The target is the phage gp6-like head-tail connector protein from Bacillota.

Target sequence: MEKEELKLYLRVDGSEEDSLITALQMSAEEYLTKEGINKDYTKELYKLAIKLLVVQWYEYRAVVLFENNCMHQLPYNLDAIITQLKKV

Starting nanobody, numbered sequentially along the chain: QVQLVESGGGLVQPGGSLRLSCAASGFSFDSSILYEIGWFRQAPGQGLEAVAAIFTAGDRAYYADSVKGRFTISRDNSKNTLYLQMNSLRAEDTAVYYCAAGDVIYPGGIEDFQYWGQGTLVTVSS

Backbone model:
């Protein structure tokens, strides 16, 4: 997946955060590998799973981290996406 | 062995400033693995709360609303050290401050932080 596609989803302009965004994408790939999902950017569901994970760390981190009394939930559709990816 | 060692706590008057340090060993902030590192605190009789966090890549930092504009988190990757600059200190900032770290491959909240320091006491009192 092109970094610019991920940056568009994150609504990030410029290149100042390119190193962080690259690192978050790599972390999302590793998370999915631990779930049994091999890297495959030819699949739109895989790209969506990566985008959802990265946005969770990038945009929603403050809510998750500092709102301790609220259980953080992965986006509901991420579980469904992971399930579909495992069927292939 | 991963270790995190805090220093810089002490007694300070309201309105004062203090700088905490956290020396990390057993992993590198320059690793190809992305880490999140941060500061948590626990006031007497209270639960643990997150104060600030930063990734080991990029410049994006996250702050609790109660400390925004007063505290600054930073790191020096060449020294493997995390800092918290605390300005305009208030009595409610009195707590034990903990450094914590975890690799960013788990999308949970406080559970993302696998490694914890021993804590350093900050007392803000006249």
């Amino acid at each position: 997946m092109e970094k610019e596609e991920l940056k568009l989803y994150l609504r990030v302009d410029g290149s100042e955060e390119d190193s962080l965004i690259t690192a978050l994408q790599m972390s999302a790939e590793e998370y999915l590998t631990k779930e049994g999902i091999n890297k495959d950017y030819t699949k739109e569901l895989y790209k969506l799973a990566i985008k959802l994970l990265v946005v969770q760390w990038y945009e929603y981190r403050a809510v998750v981290l500092f709102e301790n009394n609220c259980m953080h939930q992965l986006p509901y559709n991420l579980d469904a996406i992971i399930t579909q990816l495992k069927k292939v | 062995q991963v270790q995190l060692v805090e220093s810089g706590g002490g007694l300070v008057q309201p309105g004062g400033s203090l700088r905490l340090s956290c020396a990390a060993s057993g992993f590198s902030f320059d690793s190809s693995i992305l880490y999140e590192i941060g500061w948590f605190r626990q006031a007497p009789g209270q639960g643990l709360e997150a104060v600030a966090a930063i990734f080991t890549a990029g410049d994006r930092a996250y702050y609790a609303d109660s400390v925004k504009g007063r505290f600054t988190i930073s790191r020096d990757n060449s020294k493997n050290t995390l800092y918290l600059q605390m300005n305009s200190l208030r009595a409610e900032d009195t707590a034990v401050y903990y450094c914590a770290a975890g690799d960013v491959i788990y999308p949970g909240g406080i559970e993302d932080f696998q490694y914890w320091g021993q804590g350093t006491l900050v007392t803000v009192s006249s």

All structures and outcomes here are computed predictions rather than measurements, and real binding may differ.

## Trial 1: Y106R

The binder's Y106, in CDR3, only grazes target Y31 and W57. Changing it to arginine leaves predicted affinity about level with the parent sequence, meaning the best design so far. The arginine brushes the same two residues, so the ring probably contributes little. The mutation is not kept.

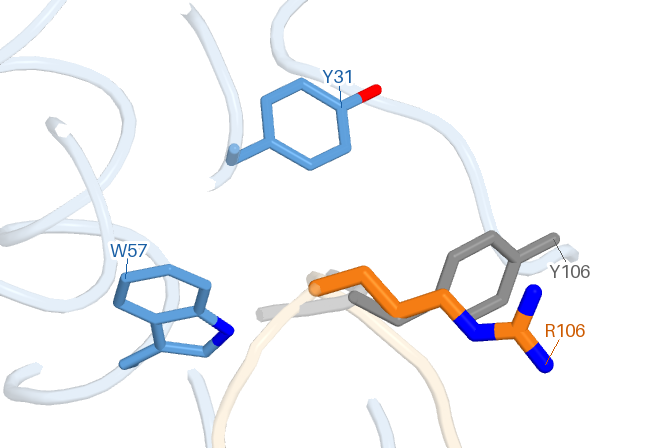
Y106R beside target Y31 and W57, with the old side chain gray, the new one orange and target residues blue. Here and below, any dashes link polar atoms that lie close in one sampled model; the description keeps to bonds found in a majority of the models.

## Trial 2: F55N and Y62F

In CDR2, F55 rests on target L20 and L24, while Y62 hydrogen-bonds to the backbone of target W57 and Y58 and lies against R61, A62 and F66. The predicted effect of F55N with Y62F is negative, and the parent sequence stays. The variant has no reliable placement on the target. Losing either the hydrophobic ring at 55 or the hydroxyl at 62 could be responsible.

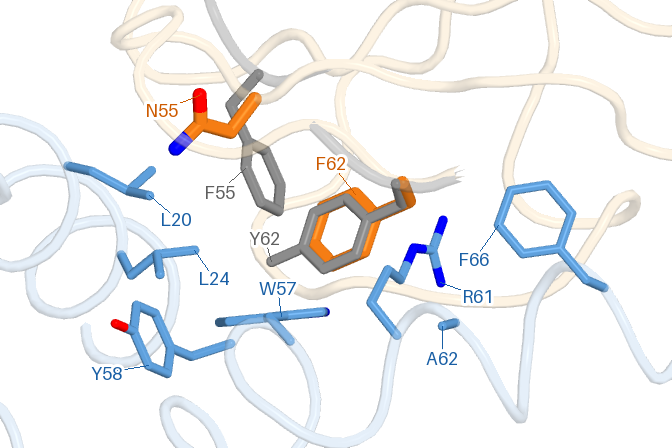
F55N and Y62F laid onto the parent's pose, with target L20, L24, W57, Y58, R61, A62 and F66.

## Trial 3: S32Y and D112G

S32 in CDR1 has no lasting contact, and D112 in CDR3 forms a salt bridge with target R61. Placed in the parent sequence, S32Y and D112G seem inconsequential for predicted binding, and neither is retained. Y32 reaches target M26, and G112 hydrogen-bonds to R61 through its backbone. Contacts elsewhere also rearrange, so gains and losses may cancel.

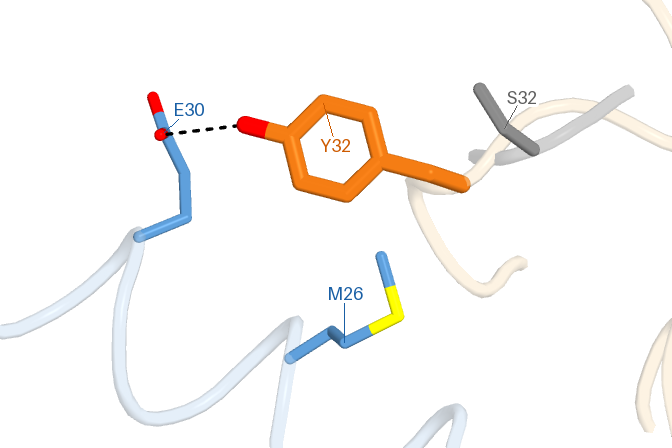
S32Y with target M26 and E30.

## Trial 4: E36D and F55L

E36 in CDR1 lies against target R61 in a salt bridge, and F55 covers target L20 and L24. Within the binder, E36D with F55L decreases predicted affinity, so both are dropped. No dependable pose emerges. Each mutation keeps the general chemistry in a smaller side chain, which suggests lost reach, though the two cannot be separated here.

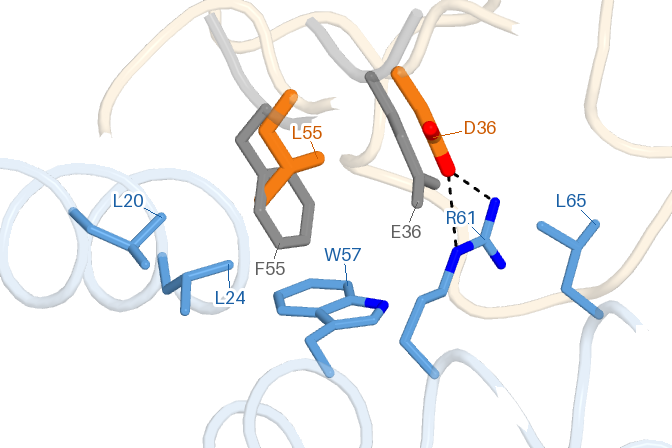
E36D and F55L with target L20, L24, W57, R61 and L65.

## Trial 5: G58I and V104I

G58 in CDR2 skims target S19 and L20. V104 in CDR3 leans on target W57, and its backbone hydrogen-bonds to target S27. The computed effect of G58I with V104I is negative, leaving the parent sequence in place. The pose is uncertain, but added bulk at either site might crowd the interface.

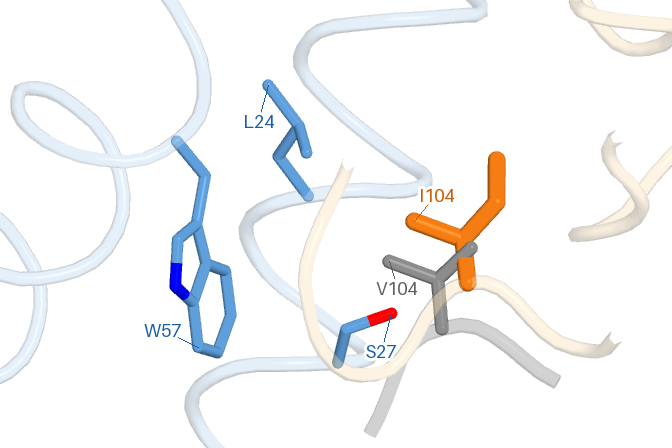
V104I with target L24, S27 and W57.

## Trial 6: S32A and G58L

The binder's S32 has no steady partner, and G58 sits just within reach of target S19 and L20. S32A with G58L appears unfavorable to modelled binding and is set aside. There is no trustworthy pose to inspect. Both variants that enlarge G58 fare worse, hinting that the loop needs glycine's size or flexibility, although each carries a second mutation.

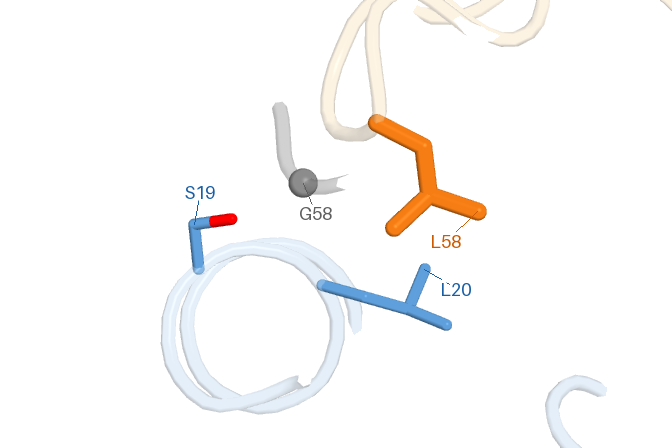
G58L with target S19 and L20.

## Trial 7: A57V

A57 in CDR2 makes only glancing contact with target S19, L20 and A23. The A57V change increases the binder's predicted affinity, and this variant becomes the parent sequence. Valine settles against all three residues, its two extra methyl groups probably filling space along the helix. That apparently outweighs two losses in CDR3: V104's hydrogen bond to target S27 and P107's packing against target W57.

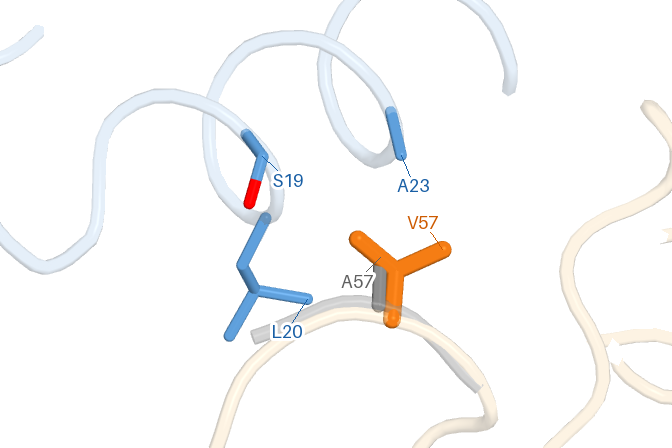
A57V with target S19, L20 and A23.

## Trial 8: Y106A and G108Q

In the new parent's CDR3, Y106 grazes target K34 and G108 has no persistent contact. The expected effect of Y106A with G108Q on binding is neutral, and the pair is not kept. A106 has no stable contact, while Q108 lies against target H72. Either both changes matter little or they offset each other.

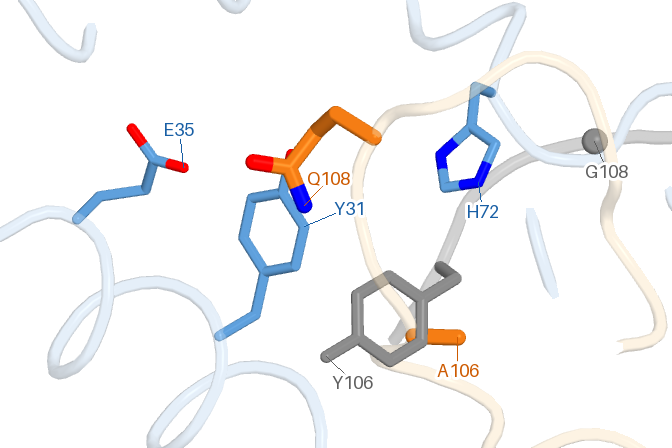
Y106A and G108Q, with the old binder laid onto the new pose beside target Y31, E35 and H72.

## Trial 9: G109L

G109 in CDR3 lightly brushes target V64 and L65. G109L seems to make no appreciable difference to predicted binding, so the parent sequence stands. Although binder F55 gains contact with target W57, the leucine finds no steady partner, and its hydrophobic surface presumably goes unused.

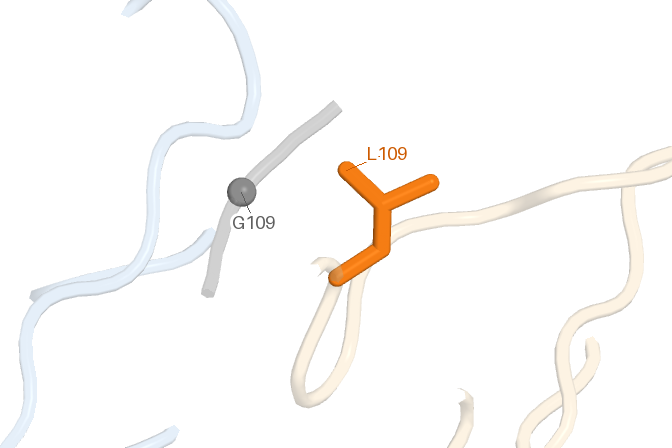
G109L, with the old binder laid onto the new pose and no target residue near enough to draw.

## Trial 10: I105L and F113R

In CDR3, I105 nestles among target S27, E30, Y31 and K34, and F113 rests on target L65. Together, I105L and F113R sharply decrease predicted affinity and are discarded. L105 keeps only S27 and E30, and R113 has no lasting contact. The pose shifts, making some new contacts but separating binder A50 from target L65 and binder Y62 from target F66. Altered branching at 105, a charge beside the hydrophobic patch, or both could explain this.

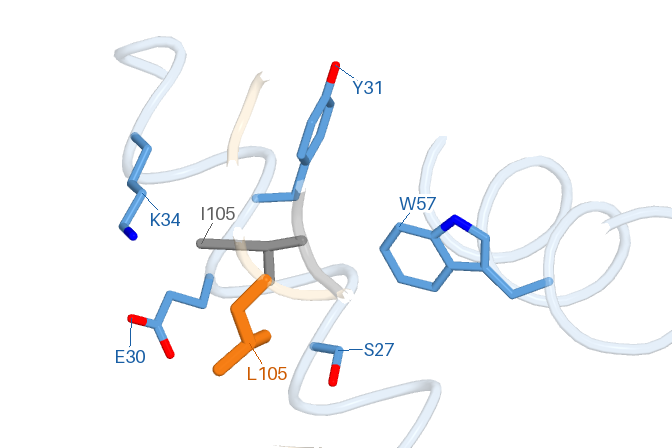
I105L with target S27, E30, Y31, K34 and W57.

## Trial 11: V57S

The binder's V57 fits against target S19, L20 and A23. The modelled effect of V57S on binding is negative, so valine stays. Serine, like alanine before it, hardly reaches these residues, supporting the idea that this site rewards nonpolar bulk.

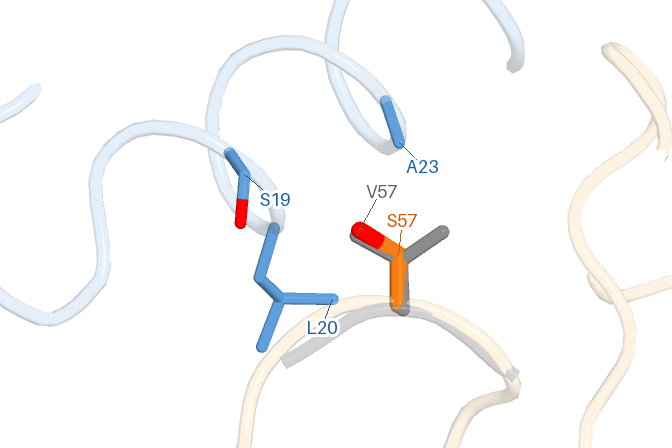
V57S with target S19, L20 and A23.

## Trial 12: E36D and A53M

Binder E36 pairs with target R61, while A53 in CDR2 skims target L65 and F66. In the parent sequence, E36D with A53M looks inconsequential for predicted binding and is not adopted. D36 preserves both packing and salt bridge, and M53 reaches L65. The shorter acid appears adequate here.

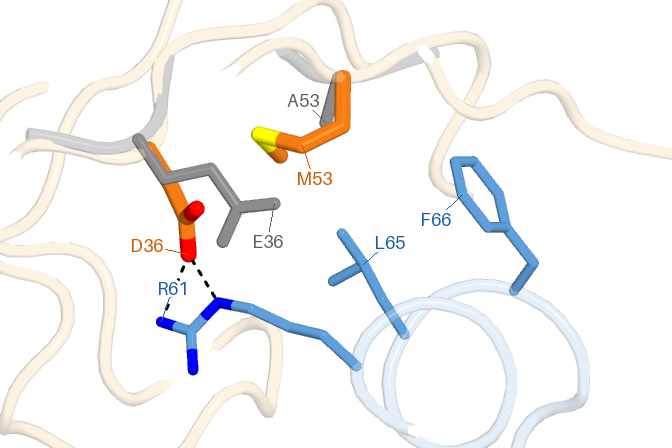
E36D and A53M with target R61, L65 and F66.

## Trial 13: A53M

A53M now comes alone, replacing the alanine at the edge of target L65 and F66. It does not appreciably alter predicted affinity, and the parent sequence stays. Methionine again meets L65 without evident benefit. This implies that E36D is also nearly neutral, making F55L the likelier cause in trial 4, albeit in a different parent.

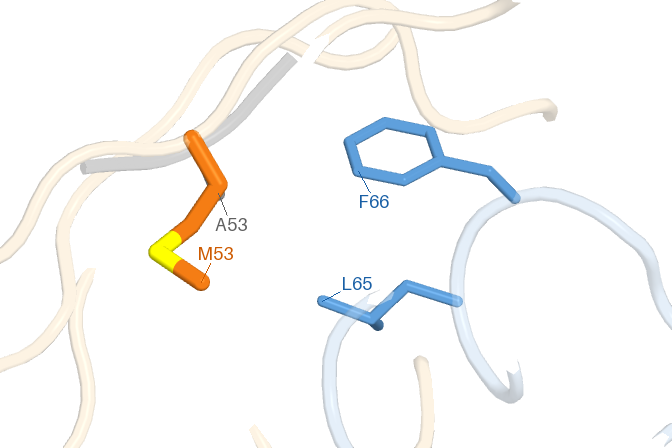
A53M with target L65 and F66.

## Trial 14: E36I

E36I removes the binder carboxylate that pairs with target R61. Its computed effect on binding is neutral, and glutamate is retained. Isoleucine still lies against R61 without a salt bridge, so either the charge is dispensable or nonpolar contact compensates for it.

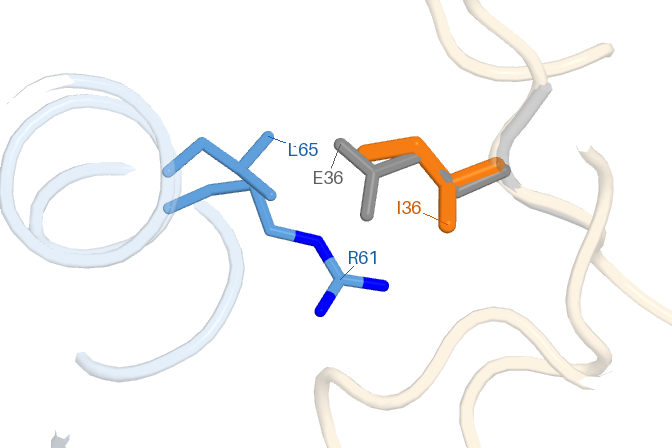
E36I with target R61 and L65.

## Trial 15: P107I

P107 in CDR3 now has only marginal contact with target L74. P107I appears favorable to predicted binding and joins the parent sequence. The backbone of I107 hydrogen-bonds to target R61. Removing proline's ring may let the main chain adopt a better geometry, so the gain need not come from isoleucine's side chain.

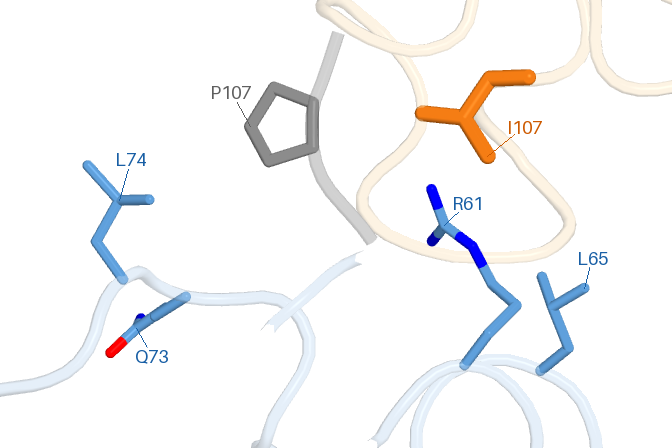
P107I with target R61, L65, Q73 and L74.

## Trial 16: S32Y and G108T

Binder S32 still lacks a steady partner, and G108 grazes target V64 and H72. Within the binder, S32Y with G108T increases predicted affinity, and both are carried forward. T108 lies against target M71 and H72 and forms a backbone-to-backbone hydrogen bond with M71. Binder I110 also gains packing against target L65, and binder Y62 a hydrogen bond to the backbone of target W57. Y32 has no stable contact. Threonine may be ordering the loop, but no variant isolates its contribution.

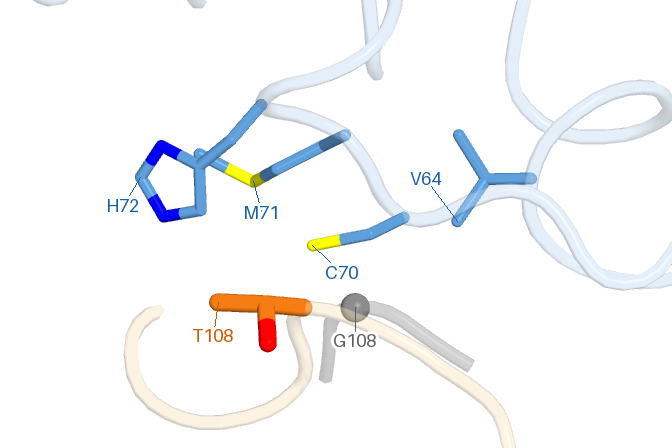
G108T with target V64, C70, M71 and H72.

## Trial 17: E36W

E36W replaces the binder glutamate salt-bridged to target R61. The predicted effect on binding is strongly negative, and the parent sequence stays. No reliable pose is available to explain it. Since aspartate and isoleucine are tolerated, the indole's bulk is a likelier problem than the lost charge.

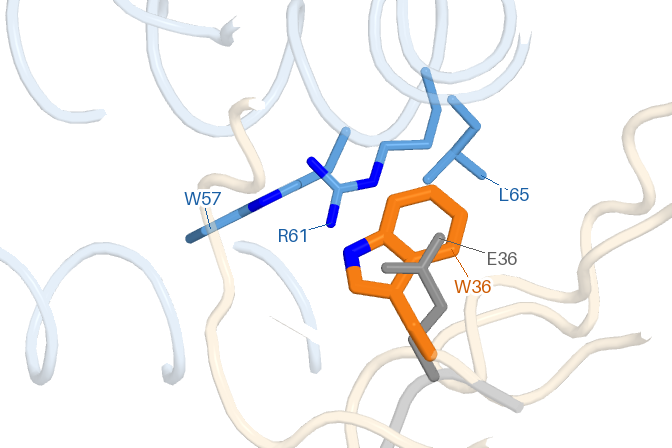
E36W laid onto the parent's pose, with target W57, R61 and L65.

## Trial 18: I105R

Binder I105 sits among target S27, E30, Y31 and K34. Placed in the parent sequence, I105R seems highly unfavorable to predicted binding and is not kept. Arginine contacts target S27, Y31 and W57 but brings its positive charge near K34. Binder F55 loses contact with target L24 and W57, while binder R60 loses its hydrogen bond to the backbone of target Y58 and gains a salt bridge with target E17. Repulsion and disturbed packing probably both contribute.

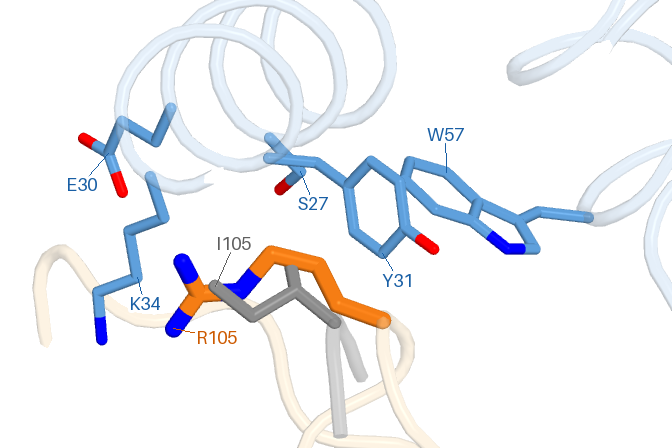
I105R with target S27, E30, Y31, K34 and W57.

## What the predictions favor

The best design is that of trial 16, which carries S32Y, A57V, P107I and G108T. It is predicted to bind far better than the starting nanobody, with a confidently modelled interface.

Final sequence: QVQLVESGGGLVQPGGSLRLSCAASGFSFDSYILYEIGWFRQAPGQGLEAVAAIFTVGDRAYYADSVKGRFTISRDNSKNTLYLQMNSLRAEDTAVYYCAAGDVIYITGIEDFQYWGQGTLVTVSS

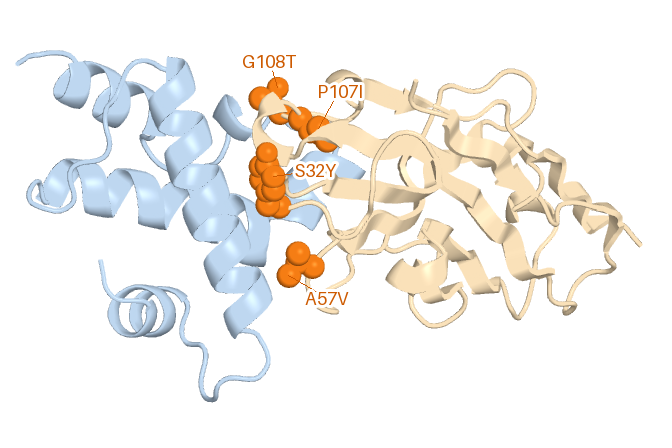
The final complex, with the target pale blue, the binder pale orange and side chains that differ from the start as orange spheres.

The predictions favor close nonpolar packing along the target's helical surface from S19 to K34. Binder L34, F55 and V57 cover the patch around target L20, A23 and L24. Valine at 57 outperforms both alanine and serine, and phenylalanine is the safest choice at 55, although its replacements appear only in pairs. Further along, binder V104 meets target W57, and isoleucine at 105 suits the site beside target Y31 and K34.

On the target's W57 to F66 stretch, the modelled interface combines hydrogen bonds with hydrophobic cover. Binder R60 and Y62 donate hydrogen bonds to the target backbone, and R60 also pairs with target E59. Binder A50, A64, I110 and F113 cover target L65 and F66. Position 36, facing target R61, seems to need moderate size more than charge. In CDR3, the favored design has isoleucine rather than proline at 107 and threonine at 108, with main-chain hydrogen bonds to target R61 and M71.

The predictions argue most clearly against tryptophan at 36 and arginine at 105. Paired mutations also suggest caution about enlarging binder G58, removing the Y62 hydroxyl or putting a charge at 113. An extra contact alone, as with methionine at 53, need not improve predicted binding.